The target was a PIN domain-containing protein, or one domain of it, from Gammaproteobacteria: MIHFDTNALIALPHWARAGHPLVKRVVQGEAAAVCAAVWYEYLLGPLADGESELAHAFLSGRVEPMLEEDAVLGAELFNAAGRRRTLRTDALIAAAAIRAGADFVTLNVTDFQPFVVHGLRLVPASLA

The starting binder was a nanobody (VHH): EVQLVESGGGLVQAGGSLRLSCVASGIDIRDYIMAWYRQPPGNERDWVATILPDFTYYADSVKGRFTVSRDNAKNTLYLQMNSLEPEDTATYYCWDQYNNIWGQGTLVTVSS

Predicted structure:
């Protein structure tokens, strides 16, 4: 299972064209998903024609709901990371990825690094 | 209910060509990842090809010889297989990844 952050989902058309290793994992049958917070951020756009259709097909429609347990863990992650305002949404996104037991893909590795000690599995920094 | 029906398999000489079809019902194939897999006799299913909106992907063993495509109006997935080799002998399946639905398969036999 792979969970995508918003900026990784925005990069998808480029990665698909290039045959990026993460795209290859998904097209060979590994499940890909986002949490609803990511999908919301993605749809705020602007998006070019066909971008959201590609993303939705790539995810096979797996937009996971936010659950009460994501709020609980997300708050714990946020508080443990020093209550930085810039991490409010990132902590919730991380909580959903941890609940899914997913590899987490983001272009903003620095912001998610504080959550690794709490069970977040980041894709390596090279996005390789 | 989702159904996938493969056809077009048969016996072909090495170097020959075949076109497989997969007719889908109960889904719109535009909305999902669609894939071809194959199961050689006595072996596990191997990935062959995947199609997304605007993109296609191939296993290294078939790249340049096989082409996946679809006709959205007919809700049909295709696999054009050229320069067939005896190692391509398998039952070929189409797959809807989201619903985890497989077709019944179509047998391709490539003779030397």
């Amino acid at each position: 299972m792979i969970h995508f952050d918003t900026n990784a989902l925005i990069a998808l058309p480029h990665w698909a064209r290039a045959g990026h290793p993460l795209v290859k994992r998904v097209v060979q049958g590994e499940a890909a998903a986002v949490c609803a917070a990511v999908w919301y951020e993605y749809l705020l756009g602007p998006l070019a024609d066909g971008e959201s259709e590609l993303a939705h097909a790539f995810l096979s429609g797996r937009v996971e709901p936010m659950l009460e347990e994501d709020a609980v863990l997300g708050a714990e992650l946020f508080n443990a990371a020093g209550r930085r305002r810039t991490l409010r949404t990132d902590a919730l996104i991380a909580a959903a990825a941890i609940r899914a037991g997913a590899d987490f893909v983001t272009l903003n590795v620095t912001d998610f690094q504080p959550f690794v000690v709490h069970g977040l599995r980041l894709v390596p920094a090279s996005l390789a | 209910e989702v159904q996938l029906v493969e056809s077009g398999g048969g016996l072909v000489q090495a170097g020959g060509s075949l076109r497989l079809s997969c007719v889908a019902s109960g889904i719109d194939i535009r909305d999902y990842i669609m894939a071809w897999y194959r199961q050689p006799p006595g072996n596990e299913r191997d990935w062959v090809a995947t199609i997304l909106p605007d993109f296609t992907y191939y296993a290294d063993s078939v790249k340049g010889r096989f082409t996946v495509s679809r006709d959205n109006a007919k809700n049909t997935l295709y696999l054009q297989m050229n320069s067939l080799e005896p190692e391509d002998t398998a039952t070929y399946y189409c797959w809807d990844q989201y619903n985890n639905i497989w077709g019944q398969g179509t047998l391709v036999t490539v003779s030397s």

The site combined helical target residues, including A16, R17, V23, V27, Q28, L54, A57 and F58, with loop residues such as G29, E30 and S60. The binder met it with all three CDRs and framework residues Y37 and W47. Numbering is sequential along each chain, not by an antibody scheme. All structures and binding changes here were predicted by computation, not observed.

## Round 1: Q97E

Binder Q97, in CDR3, lay against target G29 and hydrogen-bonded to the backbone of E30. Predicted affinity fell sharply after Q97E, and the starting design remained the current lead. The variant could not be placed reliably. Glutamate has no side-chain hydrogen-bond donor and would bring negative charge near target E30, either of which could have hurt.

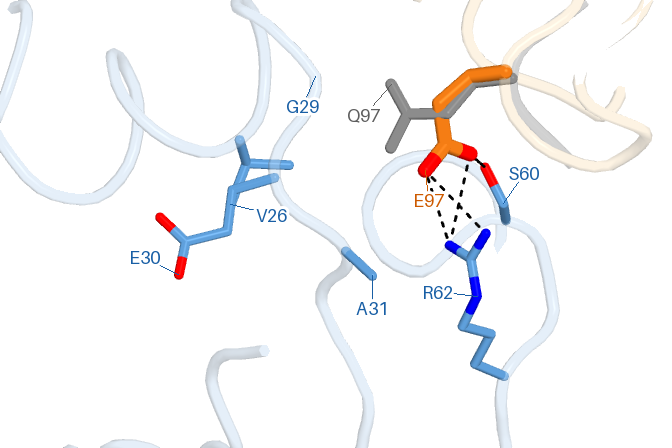
Q97E near target G29, E30 and R62, with the old side chain gray, the new one orange and target residues blue. These views use one predicted model apiece and draw its polar contacts as dashes; the description keeps to bonds found in a majority of the models.

## Round 2: T50M

Binder T50, in CDR2, touched target V27 and hydrogen-bonded to its backbone. The modelled consequence of T50M was a large loss of binding, and it was dropped. No dependable complex emerged. Methionine is longer and lacks the hydroxyl, so it probably sacrificed the bond and crowded the site.

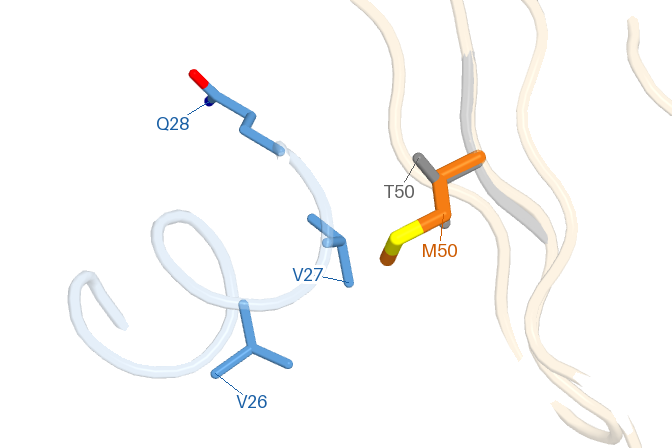
T50M laid onto the earlier pose, beside target V26, V27 and Q28.

## Round 3: L52F

Binder L52, in CDR2, rested on target L54 and F58. With L52F in place, the current lead was predicted to be much the better binder, and it stayed. The variant's position was uncertain. A rigid ring may have fitted this hydrophobic patch less readily than leucine.

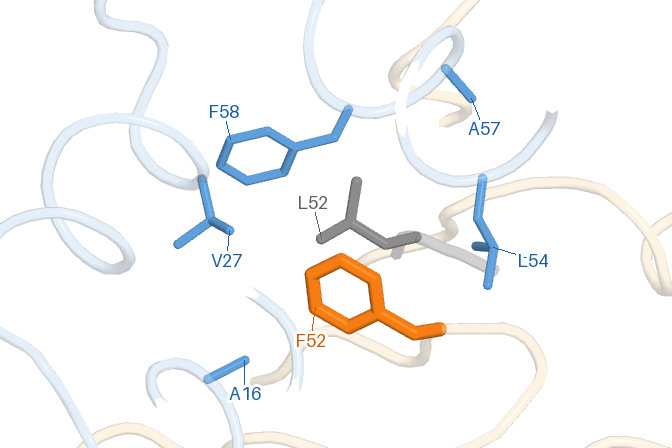
L52F among target V27, L54, A57 and F58.

## Round 4: F55V

Binder F55, in CDR2, covered target A16, R17 and L54. Computed affinity after F55V was greatly reduced, and the change was discarded. No binding mode was convincing. Valine is hydrophobic too, but was probably too short to span the surface the ring had covered.

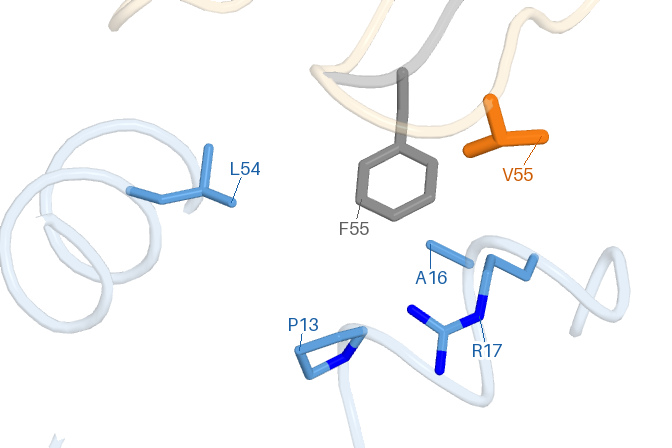
F55V beside target P13, A16, R17 and L54.

## Round 5: Y57R

Binder Y57, in CDR2, hydrogen-bonded to the backbone of target A16 and leaned on V23 and V27. Y57R brought a large predicted loss of binding and was not kept. Its placement was unreliable. Arginine can donate hydrogen bonds, but a flexible, charged chain was likely a poor substitute for a ring against the valines.

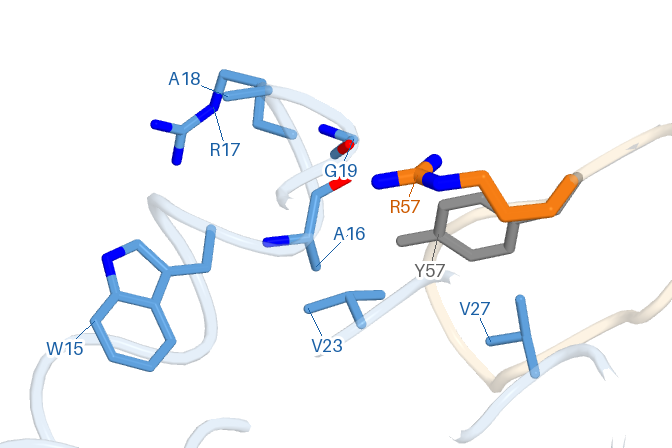
Y57R laid onto the earlier pose, near target A16, V23 and V27.

## Round 6: Y32R/F55R

Binder Y32, in CDR1, only grazed target A57 and S60, while binder F55 covered A16, R17 and L54. Against Y32R/F55R, the current lead was expected to bind far better, and it stood. The complex was poorly defined. Replacing a ring with a positive charge beside target R17 was a plausible cause, though neither change was tested alone.

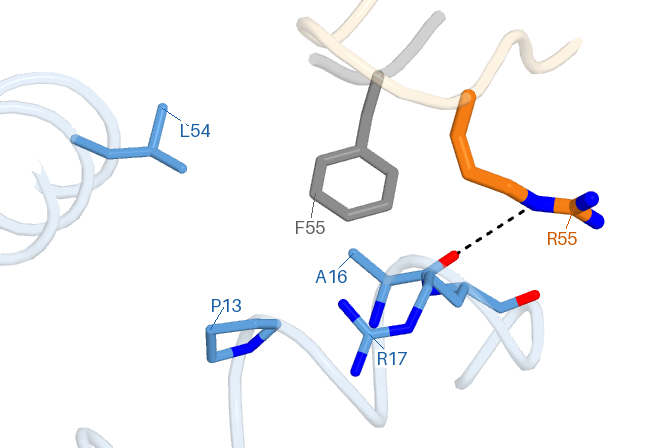
The F55R change of the pair, near target A16, R17 and L54.

## Round 7: P53G

Binder P53, in CDR2, sat against target L54 and A57. Predicted affinity improved after P53G, and this variant became the current lead. The glycine only brushed target L54, but neighboring binder L52 gained contacts with target V27 and A57. Removing proline's constraint may have let the loop seat its leucine more fully.

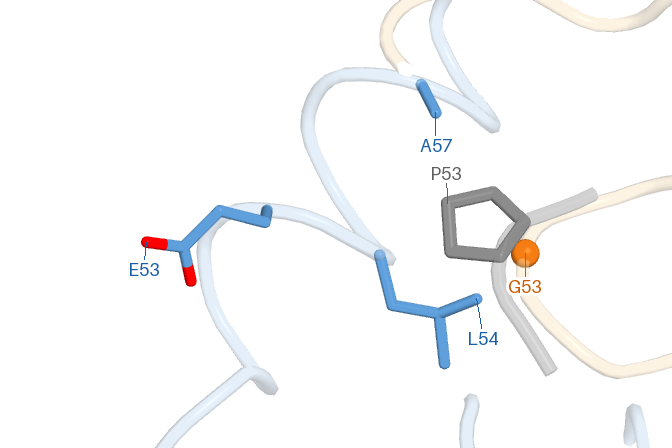
P53G beside target E53, L54 and A57.

## Round 8: L52I

Binder L52 now reached target V27, L54, A57 and F58. The computed effect of L52I was a large loss of binding, so leucine stayed. No trustworthy arrangement was found. Isoleucine matches leucine in size but branches nearer the backbone, suggesting that shape mattered as well as hydrophobicity.

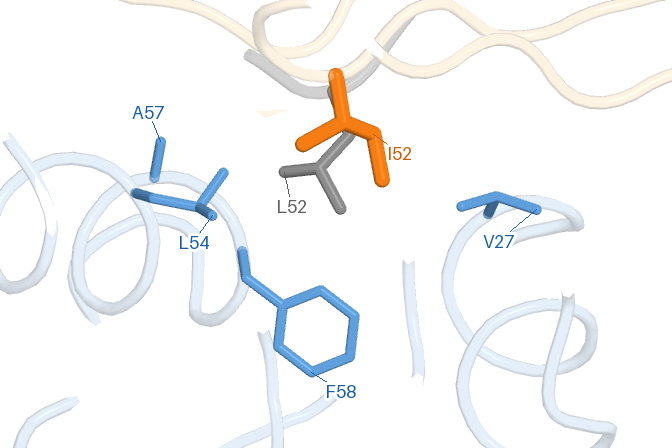
L52I among target V27, L54, A57 and F58.

## Round 9: L52D

The same binder leucine, nestled among target V27, L54, A57 and F58, was changed to aspartate. The current lead was predicted to bind far better than L52D and was retained. The variant had no credible placement. Burying a carboxylate among nonpolar side chains would cost it its water with little in return.

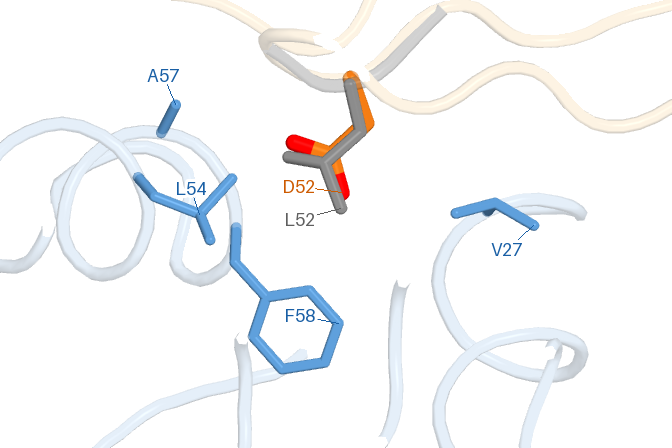
L52D laid onto the earlier pose, among target V27, L54, A57 and F58.

## Round 10: I33T

Binder I33, in CDR1, contacted target F58. Modelled affinity after I33T was essentially unchanged, and the change was not adopted. Threonine hydrogen-bonded to the backbone of target A57, but the F58 contact disappeared, as did that between binder L52 and target V27. The polar gain and nonpolar losses may have cancelled.

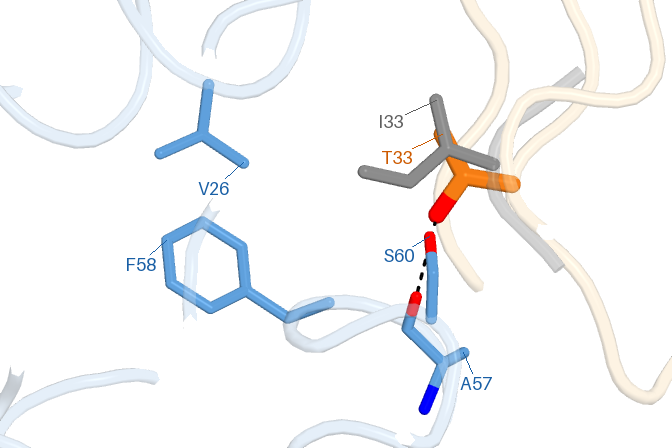
I33T near target A57, F58 and S60.

## Round 11: Y98D

Binder Y98, in CDR3, lay along target S60 and R62. Y98D produced a predicted loss of binding and was set aside. Aspartate kept the S60 contact but lost R62, forming no salt bridge despite the opposite charge. It was probably too small to replace the ring's surface.

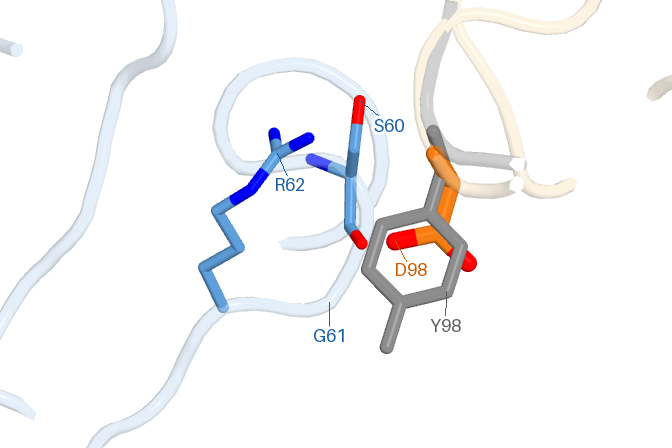
Y98D beside target S60, G61 and R62.

## Round 12: D31M

Binder D31, in CDR1, made only glancing contact with target H56 and A57. D31M was predicted to outperform the current lead and replaced it, carrying G53 along. Methionine settled against target H56, and binder Q97 gained a hydrogen bond from its backbone to target R62. A longer, uncharged side chain may have suited this edge better, though the distant bond had no obvious explanation.

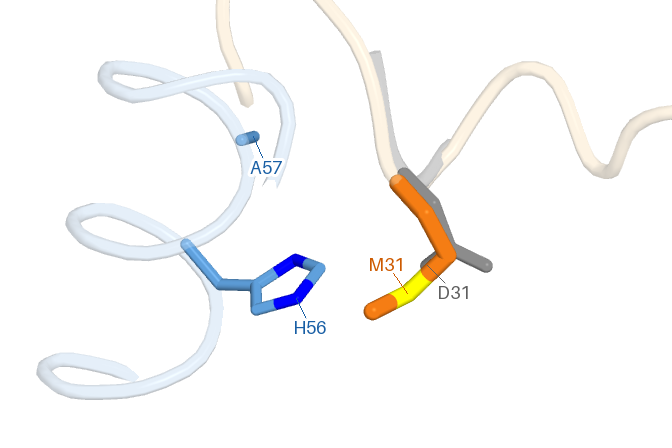
D31M beside target H56 and A57.

## Round 13: G53V/Y98H

Binder G53 skimmed target L54, and binder Y98 touched S60 and R62. Predicted affinity rose after G53V/Y98H, and both changes joined M31 in the current lead. Valine made firmer contact with target L54, while histidine stayed against S60 and hydrogen-bonded to its backbone. Either could have supplied the gain. It came despite lost contacts between position 98 and target R62, binder M31 and target H56, and binder Q97 and target G29.

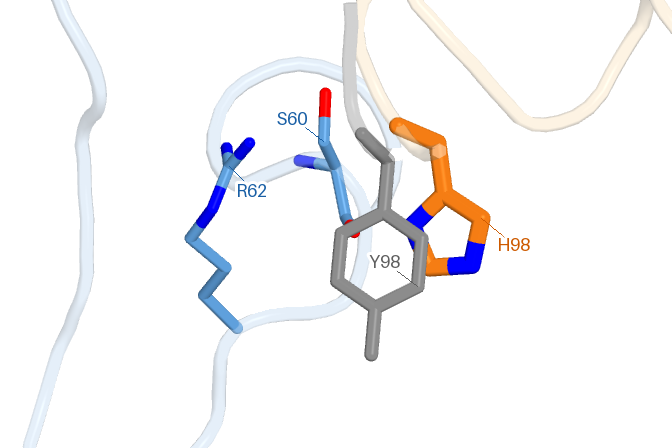
The Y98H change of the pair, beside target S60 and R62.

## Round 14: L52M/Y57A

Binder L52 touched target L54, A57 and F58, while binder Y57 bonded to the A16 backbone and covered V23 and V27. The modelled result of L52M/Y57A was a large loss of binding, and both were dropped. The binder took a different pose, with methionine against target L12, A16, L54 and F58 and alanine scarcely reaching V27. Losing the tyrosine may have unseated it, but the changes were not separated.

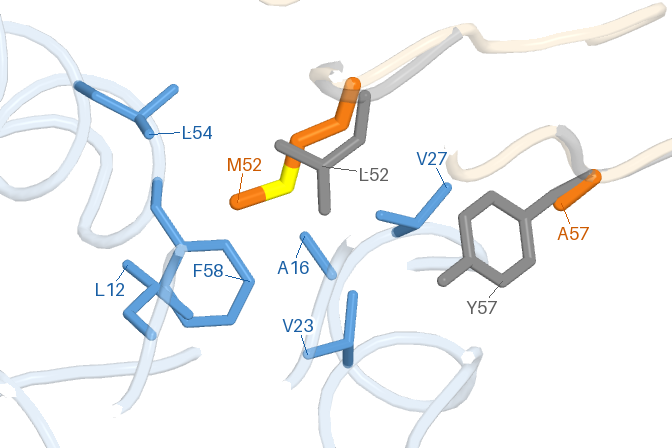
L52M/Y57A with the old binder laid onto the new pose, near target L12, A16, V27, L54 and F58.

## Round 15: Y57V

Binder Y57 still joined the target A16 backbone to the V23 and V27 surface. Compared with Y57V, the current lead was expected to bind much more strongly, and it held. The variant could not be positioned with confidence. Valine offers neither the ring's reach nor its hydroxyl, and this position apparently needed the two together or something close to that shape.

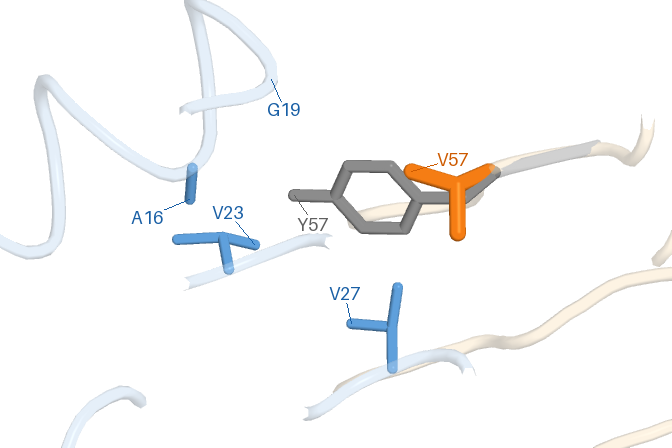
Y57V laid onto the earlier pose, near target A16, V23 and V27.

## Round 16: I33T/L52F

Binder I33 touched target F58, and binder L52 touched L54, A57 and F58. Computed affinity was reduced after I33T/L52F, and the pair was not kept. T33 hydrogen-bonded to target A57 and S60, and F52 added V27 to the leucine's contacts. Binder Q97 and H98 also gained interactions with target S60. These richer contacts did not explain the decline. The earlier single changes pointed toward L52F, although they were made in different backgrounds.

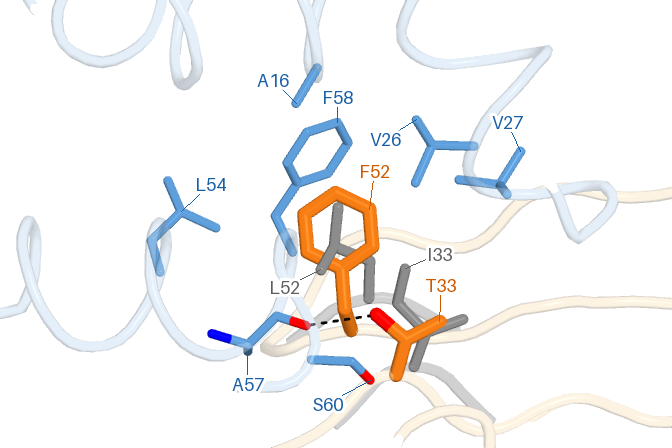
I33T/L52F near target V27, L54, A57, F58 and S60.

## Round 17: F55Y

Binder F55 continued to cover target A16, R17 and L54. F55Y made no appreciable difference to predicted binding, so phenylalanine stayed. Tyrosine touched the same residues and added no hydrogen bond. The shared ring seemed to be what counted.

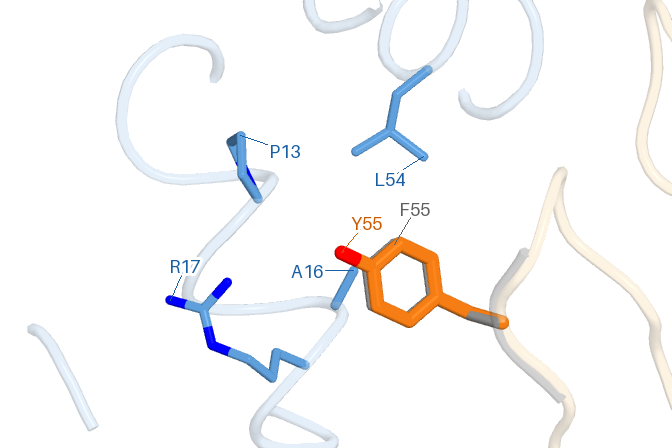
F55Y beside target P13, A16, R17 and L54.

## Round 18: Q97K

Binder Q97 now hydrogen-bonded to the backbones of target V26 and E30, and through its own backbone to R62. Q97K was predicted roughly to match the current lead and was not adopted. Lysine kept a bond to the E30 backbone and lay against V26 and G29, but brought positive charge close to target R62. Unlike glutamate, it remained a donor, which may explain why it was tolerated.

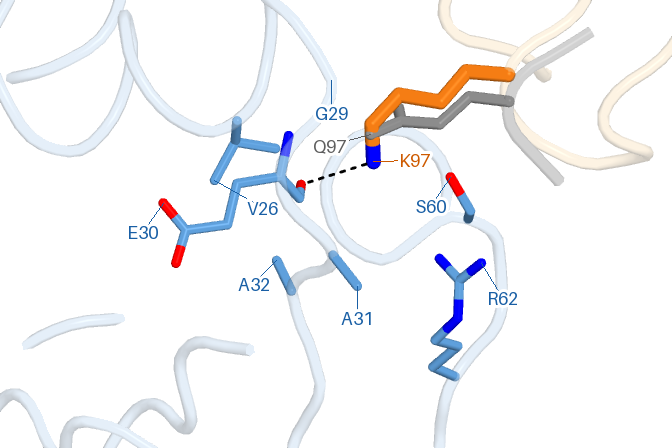
Q97K near target V26, G29, E30 and R62.

## Round 19: Y32F/T50D

Binder Y32 rested on target S60, while binder T50 touched V27 and bonded to its backbone. Predicted affinity dropped steeply after Y32F/T50D, and the current lead stood. No reliable complex was obtained. Aspartate was the likelier cause, since it replaced a hydroxyl donor with a charge beside a valine, but Y32F was never tested alone.

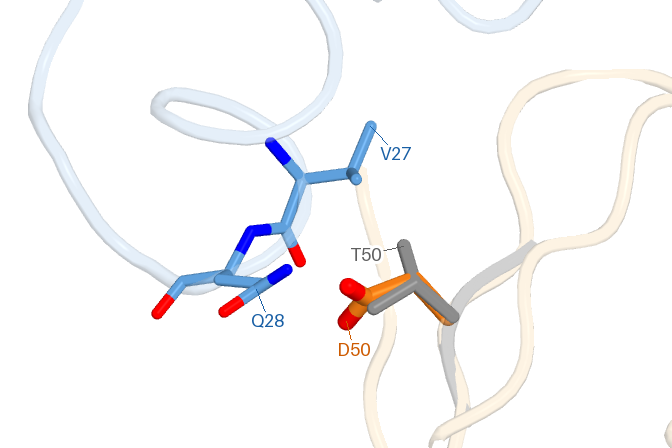
The T50D change of the pair laid onto the earlier pose, beside target V27 and Q28.

## The final design

The best design overall came from round 13: EVQLVESGGGLVQAGGSLRLSCVASGIDIRMYIMAWYRQPPGNERDWVATILVDFTYYADSVKGRFTVSRDNAKNTLYLQMNSLEPEDTATYYCWDQHNNIWGQGTLVTVSS

It differed from the start by D31M/P53V/Y98H, with position 53 passing through glycine. It was predicted to bind far better than the start, and its interface was modelled with confidence.

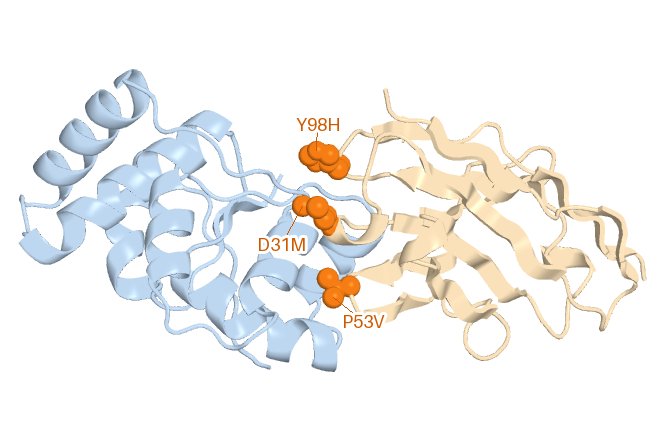
The final complex, with the target pale blue, the binder pale orange and side chains differing from the start as orange spheres.

## What the target wanted

The predictions favored a closely fitted CDR2 over the target's hydrophobic helical surface. That meant a small hydroxyl side chain at binder position 50 for the target V27 backbone, and leucine at 52 against target L54, A57 and F58. They also favored phenylalanine or tyrosine at 55 over target A16, R17 and L54, and tyrosine at 57 linking target A16 to V23 and V27. Binder Y37, W47 and W95 contacted target Q28 or G29 but were never varied.

Around that core, the predictions favored a donor, glutamine or lysine, at binder position 97 for the target E30 backbone, and accepted isoleucine or threonine at 33. Gains came with methionine at 31, glycine in place of proline at 53, and then valine at 53 together with histidine at 98, which bonded to the target S60 backbone.

The predictions disfavored acidic residues at binder positions 52, 97 and 98, and probably 50. They also went against arginine at 57 and probably 55, small side chains in place of those rings, and even conservative replacements for L52. Extra contacts alone did not ensure better predicted binding.